The target is a bacterial Knr4/Smi1-like domain-containing protein.

Target sequence: MEISAGNLHFGIDLIPIFEESRKGLVDICYPNYDNPYDKIFHNKLVFQELDNGDLLAIDLEKESYGKVVYLSHDGSDLHGYVMANSFAEFLEEYTKLGCVGGEDWQWEVFTNNHTTPIDSTCENAKKWLELMR

Starting nanobody, numbered sequentially along the chain: EVQLVESGGGVVQPGGSLRLSCAASGSVYHIAAMAWYRQAPGKQRELVALIKSNGDTESADSVKGRFTISRVNAKDTVYLQMNSLRPEDTALYYCYMENFRNLIKREYWGQGTLVTVSS

Here is the predicted structure of the unmutated complex.
């Protein structure tokens, strides 16, 4: 089963491939658990690699389990940012905004100046949706 | 795409030192390792030194103690400090990078920079 939302493609059949590739990528590229940047990559279930190399993942950490988080390849301020409190919420808010794109510059304007997950009811979202009418 | 650009090669006397640098540019993410290889006339390309993302390094026995690989600037630039140079170190030196792209390990090579050790 595959679900498409703009530039994002969600395939249940791809989960084993992402898990294998995730373990290799994280263990090889981000191995220093004492480094806060590297640590954020761990204990995540990646479900999407973006064109810029950034990743979307479901957080598997106990305190934040099930949240959708952004993983920045270059250490942006949005590395580890909670995009949604669940995968279902992510899909709902993302589709309400017209599938603006998964890269941080595409959705960050809908986060109330980086204080909330993606919010389809924020001021920028209202302006955006007026333009799409 | 990814481009590796070497610099720092040149002519040096035996016992001298050189520092090679390699800058990676383009869509450089999820770096697994960076390395230096060399190829002398009539010989096969050989690994000189490698640095992994965790900072661990490896060097060929022939250069151990004389060459040091290091990495800086958010893992996009690698250096090779070459000390106590010998004529047998004369070679074309290539920068090498492994990264992950589209969740697949990829390899990239630079064009090479010439190091000549002679009187």

Every structure and binding outcome here is predicted by computation; none is measured.

As a result of H30N+F100L, predicted affinity falls. In the starting binder, H30 of CDR1 lies against the target's L25, Y30, L55 and H73, hydrogen-bonding to Y30 and the G53 backbone. F100 of CDR3 covers target G24, L25, I28 and C29. The variant has no reliable docking, perhaps because smaller side chains underfill this surface.

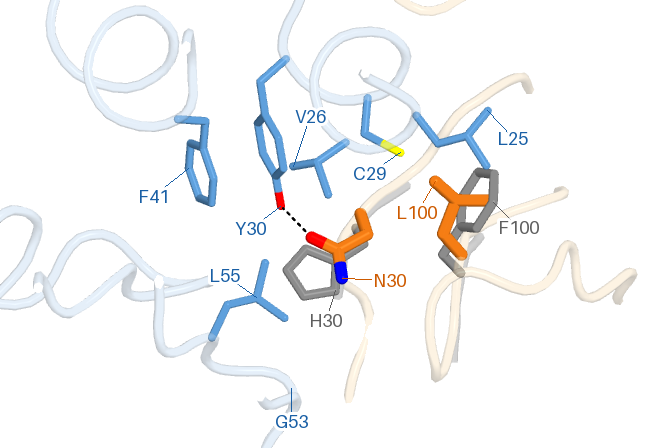
H30N+F100L near target L25, C29, Y30 and L55, with old side chains gray, new ones orange and target residues blue. The close-ups each come from a single predicted structure, whose polar contacts are dashed; only those that persist from model to model count as bonds in the text.

With Y29F+L103Y, modelled binding deteriorates sharply. Binder Y29, in CDR1, rests on target N52, G53 and H73 and hydrogen-bonds to the D51 backbone. L103, in CDR3, meets target F18. One position loses a hydroxyl and the other gains one, but the placement is too uncertain to say which matters.

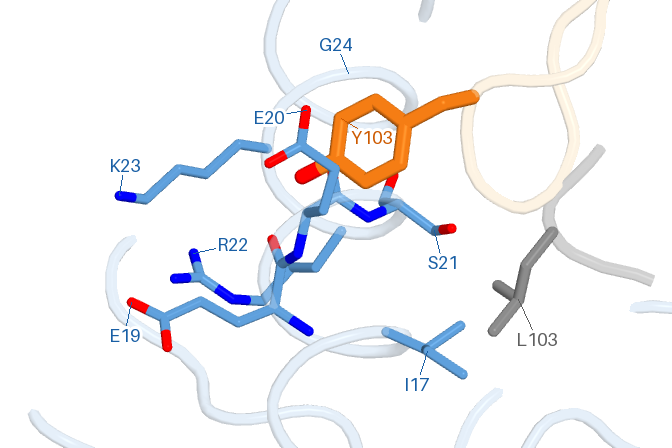
L103Y, laid onto the earlier pose, near target S21 and R22.

The bottom line on Y29F+I31V is much poorer predicted binding. Binder I31 only grazes target C29, and again no dependable complex emerges. Y29F is common to both setbacks, so it is suspect, though never tested alone.

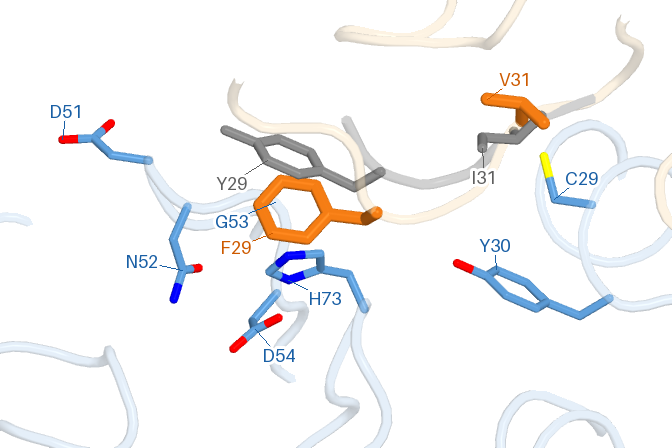
Y29F+I31V, laid onto the earlier pose, near target C29, D51, N52 and H73.

Under R101K+L103F, interaction with the target is predicted to be favored. In CDR3, R101's hydrogen bond to the target's D51 backbone gives way to a faint contact between lysine and E49. F103 keeps leucine's contact with target F18 and its backbone bond to S21. It loses the backbone bond to E49, but packs against S21, L25, V46, E49 and L55. The ring plausibly fills this largely hydrophobic patch better, and the pair becomes our working design.

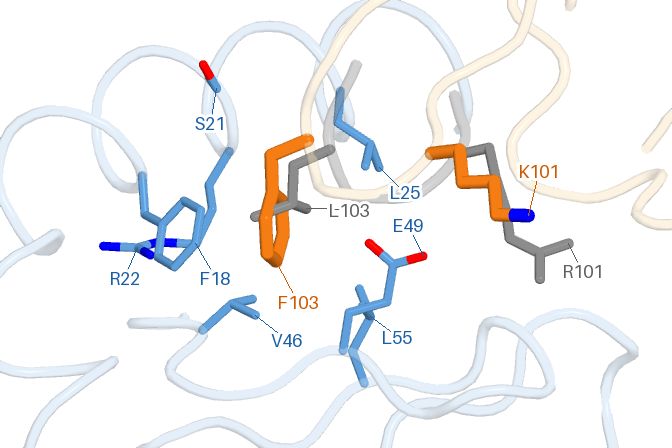
R101K+L103F near target F18, L25, V46, E49 and L55.

If you make I31M+F103Y, expected binding goes far down. The binder's light touch on target C29 and its broad phenylalanine contact give way to an unresolved docking. Burying a hydroxyl can be costly, but the methionine could also be responsible.

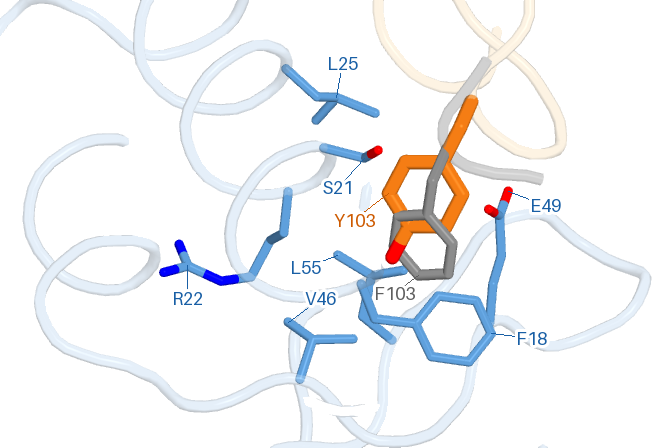
F103Y near target F18, L25, V46 and L55.

Following S53H+F103W, computed affinity decreases. Binder S53, in CDR2, sits against target C29, while F103 lies between the target's helix and strand. Both replacements are bulkier, so crowding is possible, although there is no trustworthy structure to show it.

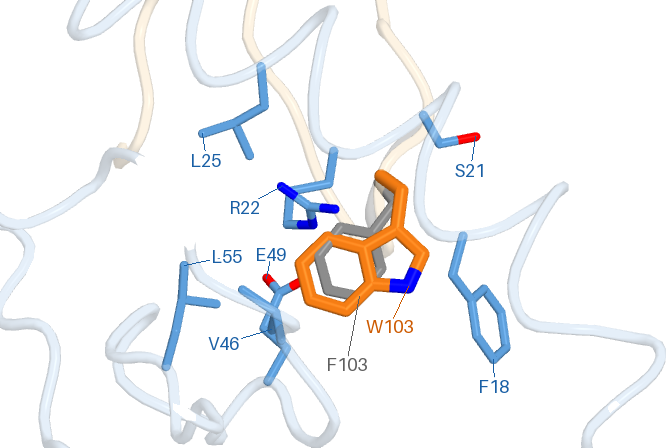
F103W near target F18, S21, L25 and V46.

As a result of Y29S+S53F, much predicted affinity is lost. In the working design, Y29 no longer bonds to target D51 but still covers N52, G53 and H73. Serine removes that ring, while phenylalanine adds bulk beside target C29. Either could explain why the model cannot settle on an arrangement.

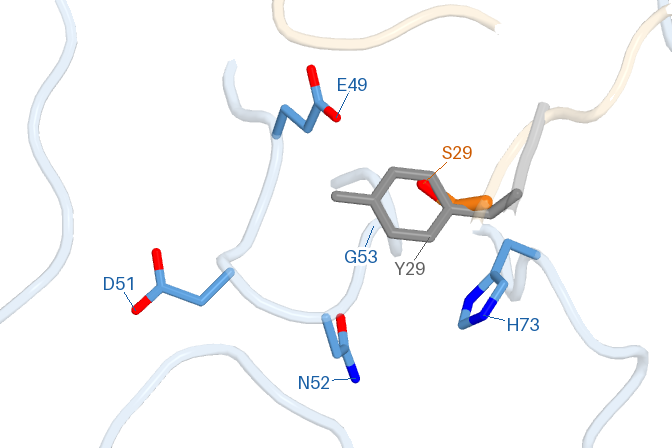
Y29S near target N52, G53 and H73.

With N54S+K101W+F103L, modelled binding deteriorates. In CDR2, N54's contact with target P31 becomes a brush against P31 and N32. W101, for all its size, only skims target E49, D51 and G53. L103 regains the backbone bond to E49 but stops packing against L25, E49 and L55, which supports the idea that the ring is useful.

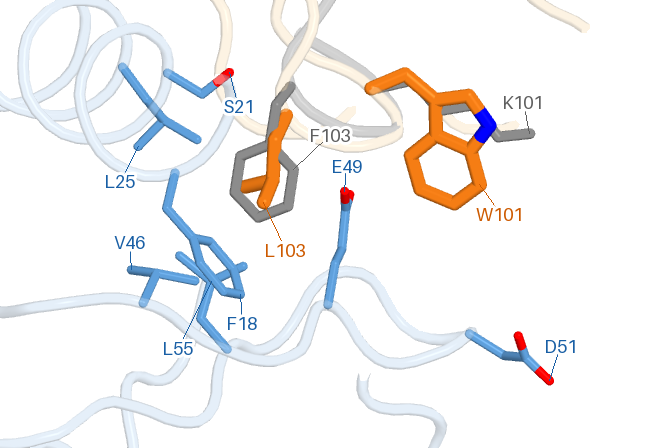
K101W+F103L near target F18, V46, E49 and D51.

The bottom line on S53A+N102A is essentially unchanged predicted binding, so we keep the working design. Alanine at binder 53 still meets target C29, and CDR3 position 102 still bonds to target E49 through its backbone. Elsewhere, binder H30 gains contact with target C29 and H73, binder K75 bonds to the C29 backbone, and F103 loses its bond to S21. Neither original side chain seems essential.

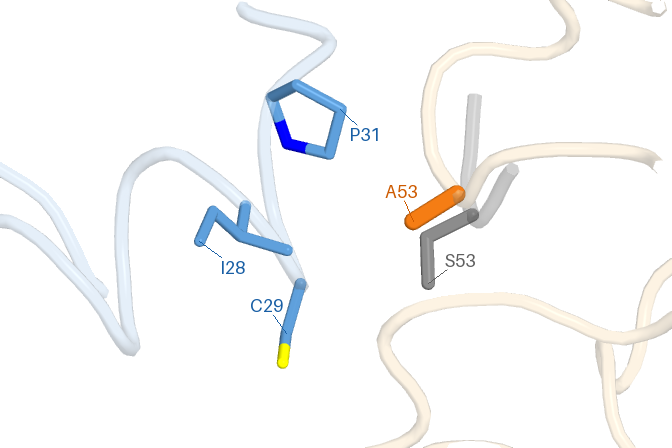
S53A near target I28, C29 and P31.

Under A32M+S53D, interaction is predicted to be strongly disfavored. Binder A32, in CDR1, hardly reaches target I28 and C29, and S53 also adjoins C29. The variant puts a longer side chain and a negative charge by this nonpolar surface. The charge may be unwelcome, but no credible complex is available to check.

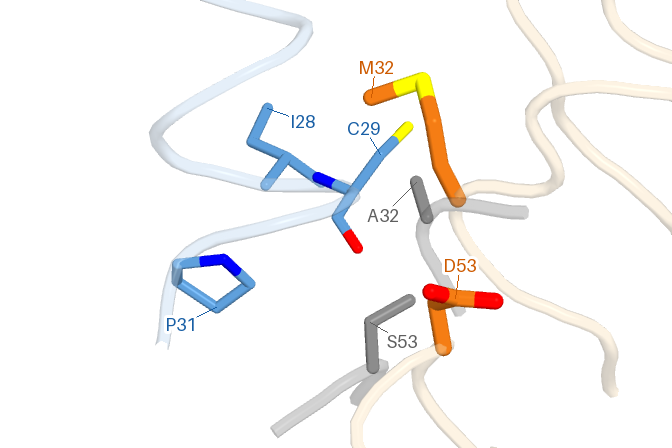
A32M+S53D near target I28, C29 and P31.

If you make F100I+F103R, expected binding drops steeply. Both CDR3 rings go, one from around target L25 and I28, the other from around F18, V46 and L55. The docking becomes uncertain; a branched side chain and a charged one are probably poor stand-ins on these greasy surfaces.

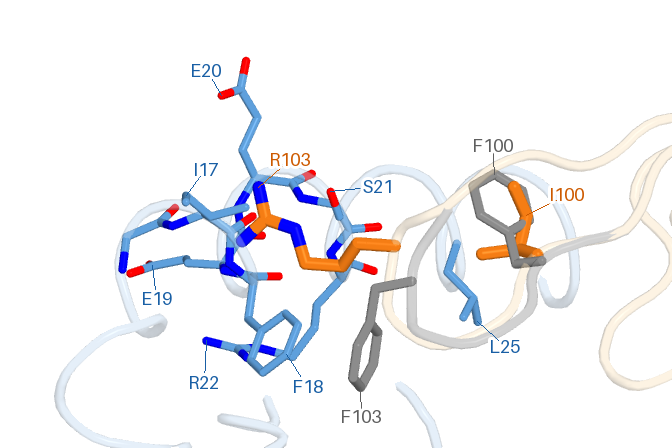
F100I+F103R, laid onto the earlier pose, near target F18, R22 and L25.

Following Y29W+S53A+I104R, computed affinity increases, and all three substitutions join the working design. W29 covers target N52, G53 and H73 as tyrosine does, A53 stays against C29, and CDR3 position 104 makes no lasting contact before or after. The larger ring may help, but these contacts do not explain the gain.

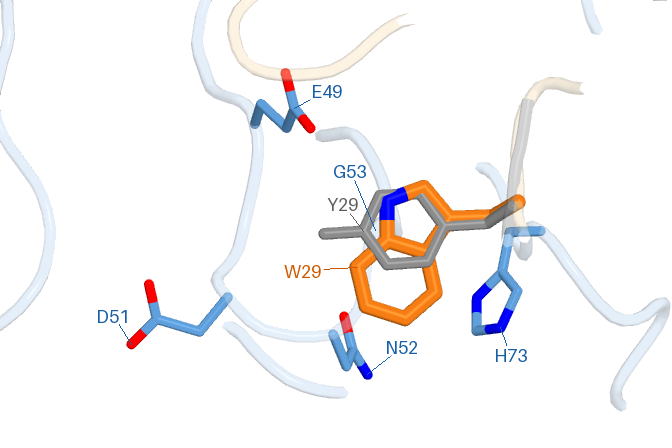
Y29W near target N52, G53 and H73.

As a result of I31L+F103T, predicted affinity falls a long way. Binder F103 now lies against target R22, V46 and E49, while I31 still just grazes C29. The variant cannot be placed with confidence. Threonine may be too small to replace the ring, though the leucine could contribute.

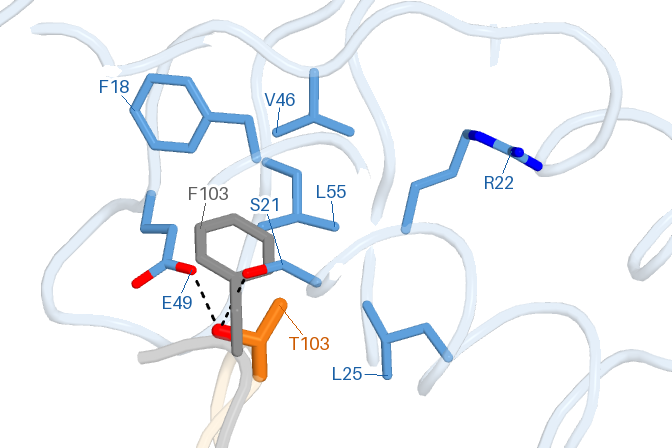
F103T near target R22, V46 and E49.

With N102L+F103Y, modelled binding deteriorates. L102 preserves the backbone bond to target E49. Y103 keeps V46 and E49, trades R22 for S21, and hydrogen-bonds to the Q48 and E49 backbones. Extra hydrogen bonds need not pay, since polar groups must shed water to form them, and every variant with tyrosine here has fared worse.

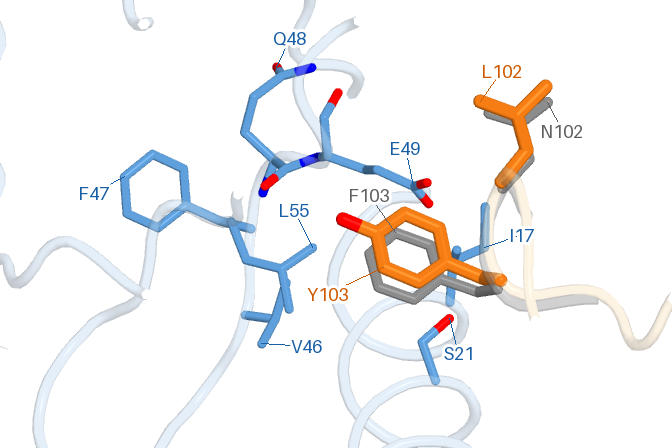
N102L+F103Y near target S21, V46, Q48 and E49.

The bottom line on I31Y+F103M is far poorer predicted binding. Binder Y31 reaches target C29 no better than isoleucine does. M103 lies against target S21 and R22, with a backbone bond to S21, but lets go of V46 and E49. Binder H30 gains contact with target H73, which apparently does not compensate.

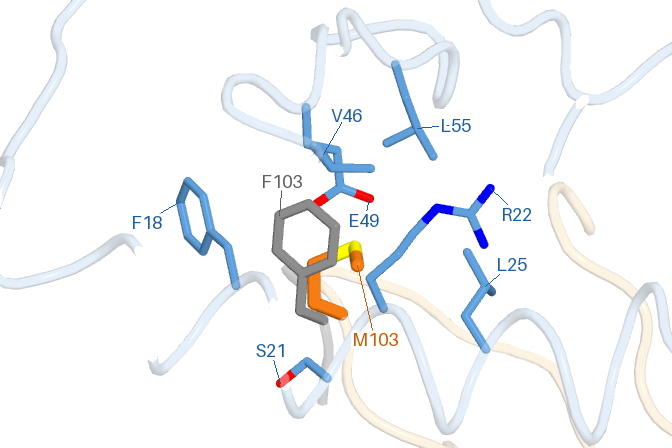
F103M near target S21, R22, V46 and E49.

Under A32M+N54S, interaction is predicted to be strongly favored, and both substitutions are kept. Where alanine hardly reaches, M32 nestles against target L25, I28 and C29, while S54 retains the contact with P31. Binder H30 leaves L25 and gains C29 and H73; F100 leaves I28 and C29 and gains V26. Methionine probably fills spare hydrophobic space, though neither substitution is isolated. The earlier setback with A32M may therefore reflect S53D or the different background.

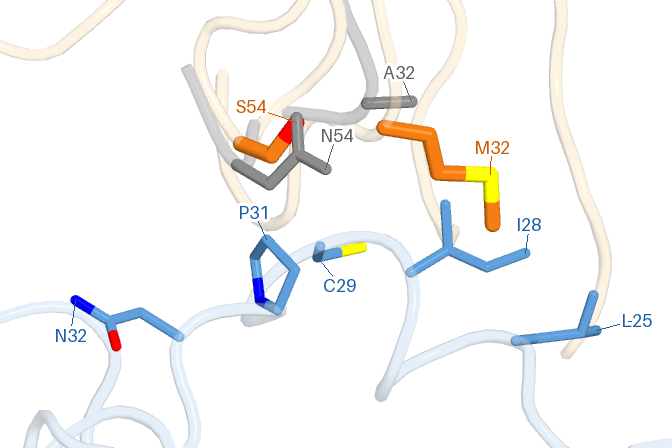
A32M+N54S near target L25, I28, C29 and P31.

That variant is the best overall, carrying Y29W+A32M+S53A+N54S+R101K+L103F+I104R. Its interface is modelled confidently, and its predicted binding is far better than at the start.

Final sequence: EVQLVESGGGVVQPGGSLRLSCAASGSVWHIMAMAWYRQAPGKQRELVALIKASGDTESADSVKGRFTISRVNAKDTVYLQMNSLRPEDTALYYCYMENFKNFRKREYWGQGTLVTVSS

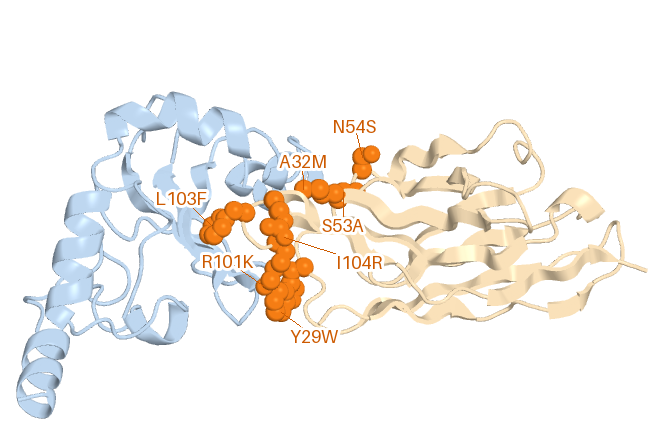
The whole final complex, with the target pale blue, the binder pale orange and side chains that differ from the start as orange spheres.

So what does this target want? The predictions favor hydrophobic coverage of its helix and neighboring strand. Binder M32 covers target L25, I28 and C29; F100 covers L25, V26, V46 and E49; and F103 spans R22 and V46 through E49. Binder 102 and 103 hold target E49 through their backbones, which may be why 102 accepts alanine.

Over the target's loops, the predictions favor a large aromatic at binder 29 against N52, G53 and H73, histidine at 30 bonding to Y30 and G53, and small residues at 53 and 54 beside C29 and P31.

They disfavor variants that replace F100, H30 or I31, carry phenylalanine or serine at 29, put bulk or negative charge at 53, or use any tested alternative to F103. Those substitutions all come with partners, so the warnings apply most firmly to the combinations tried.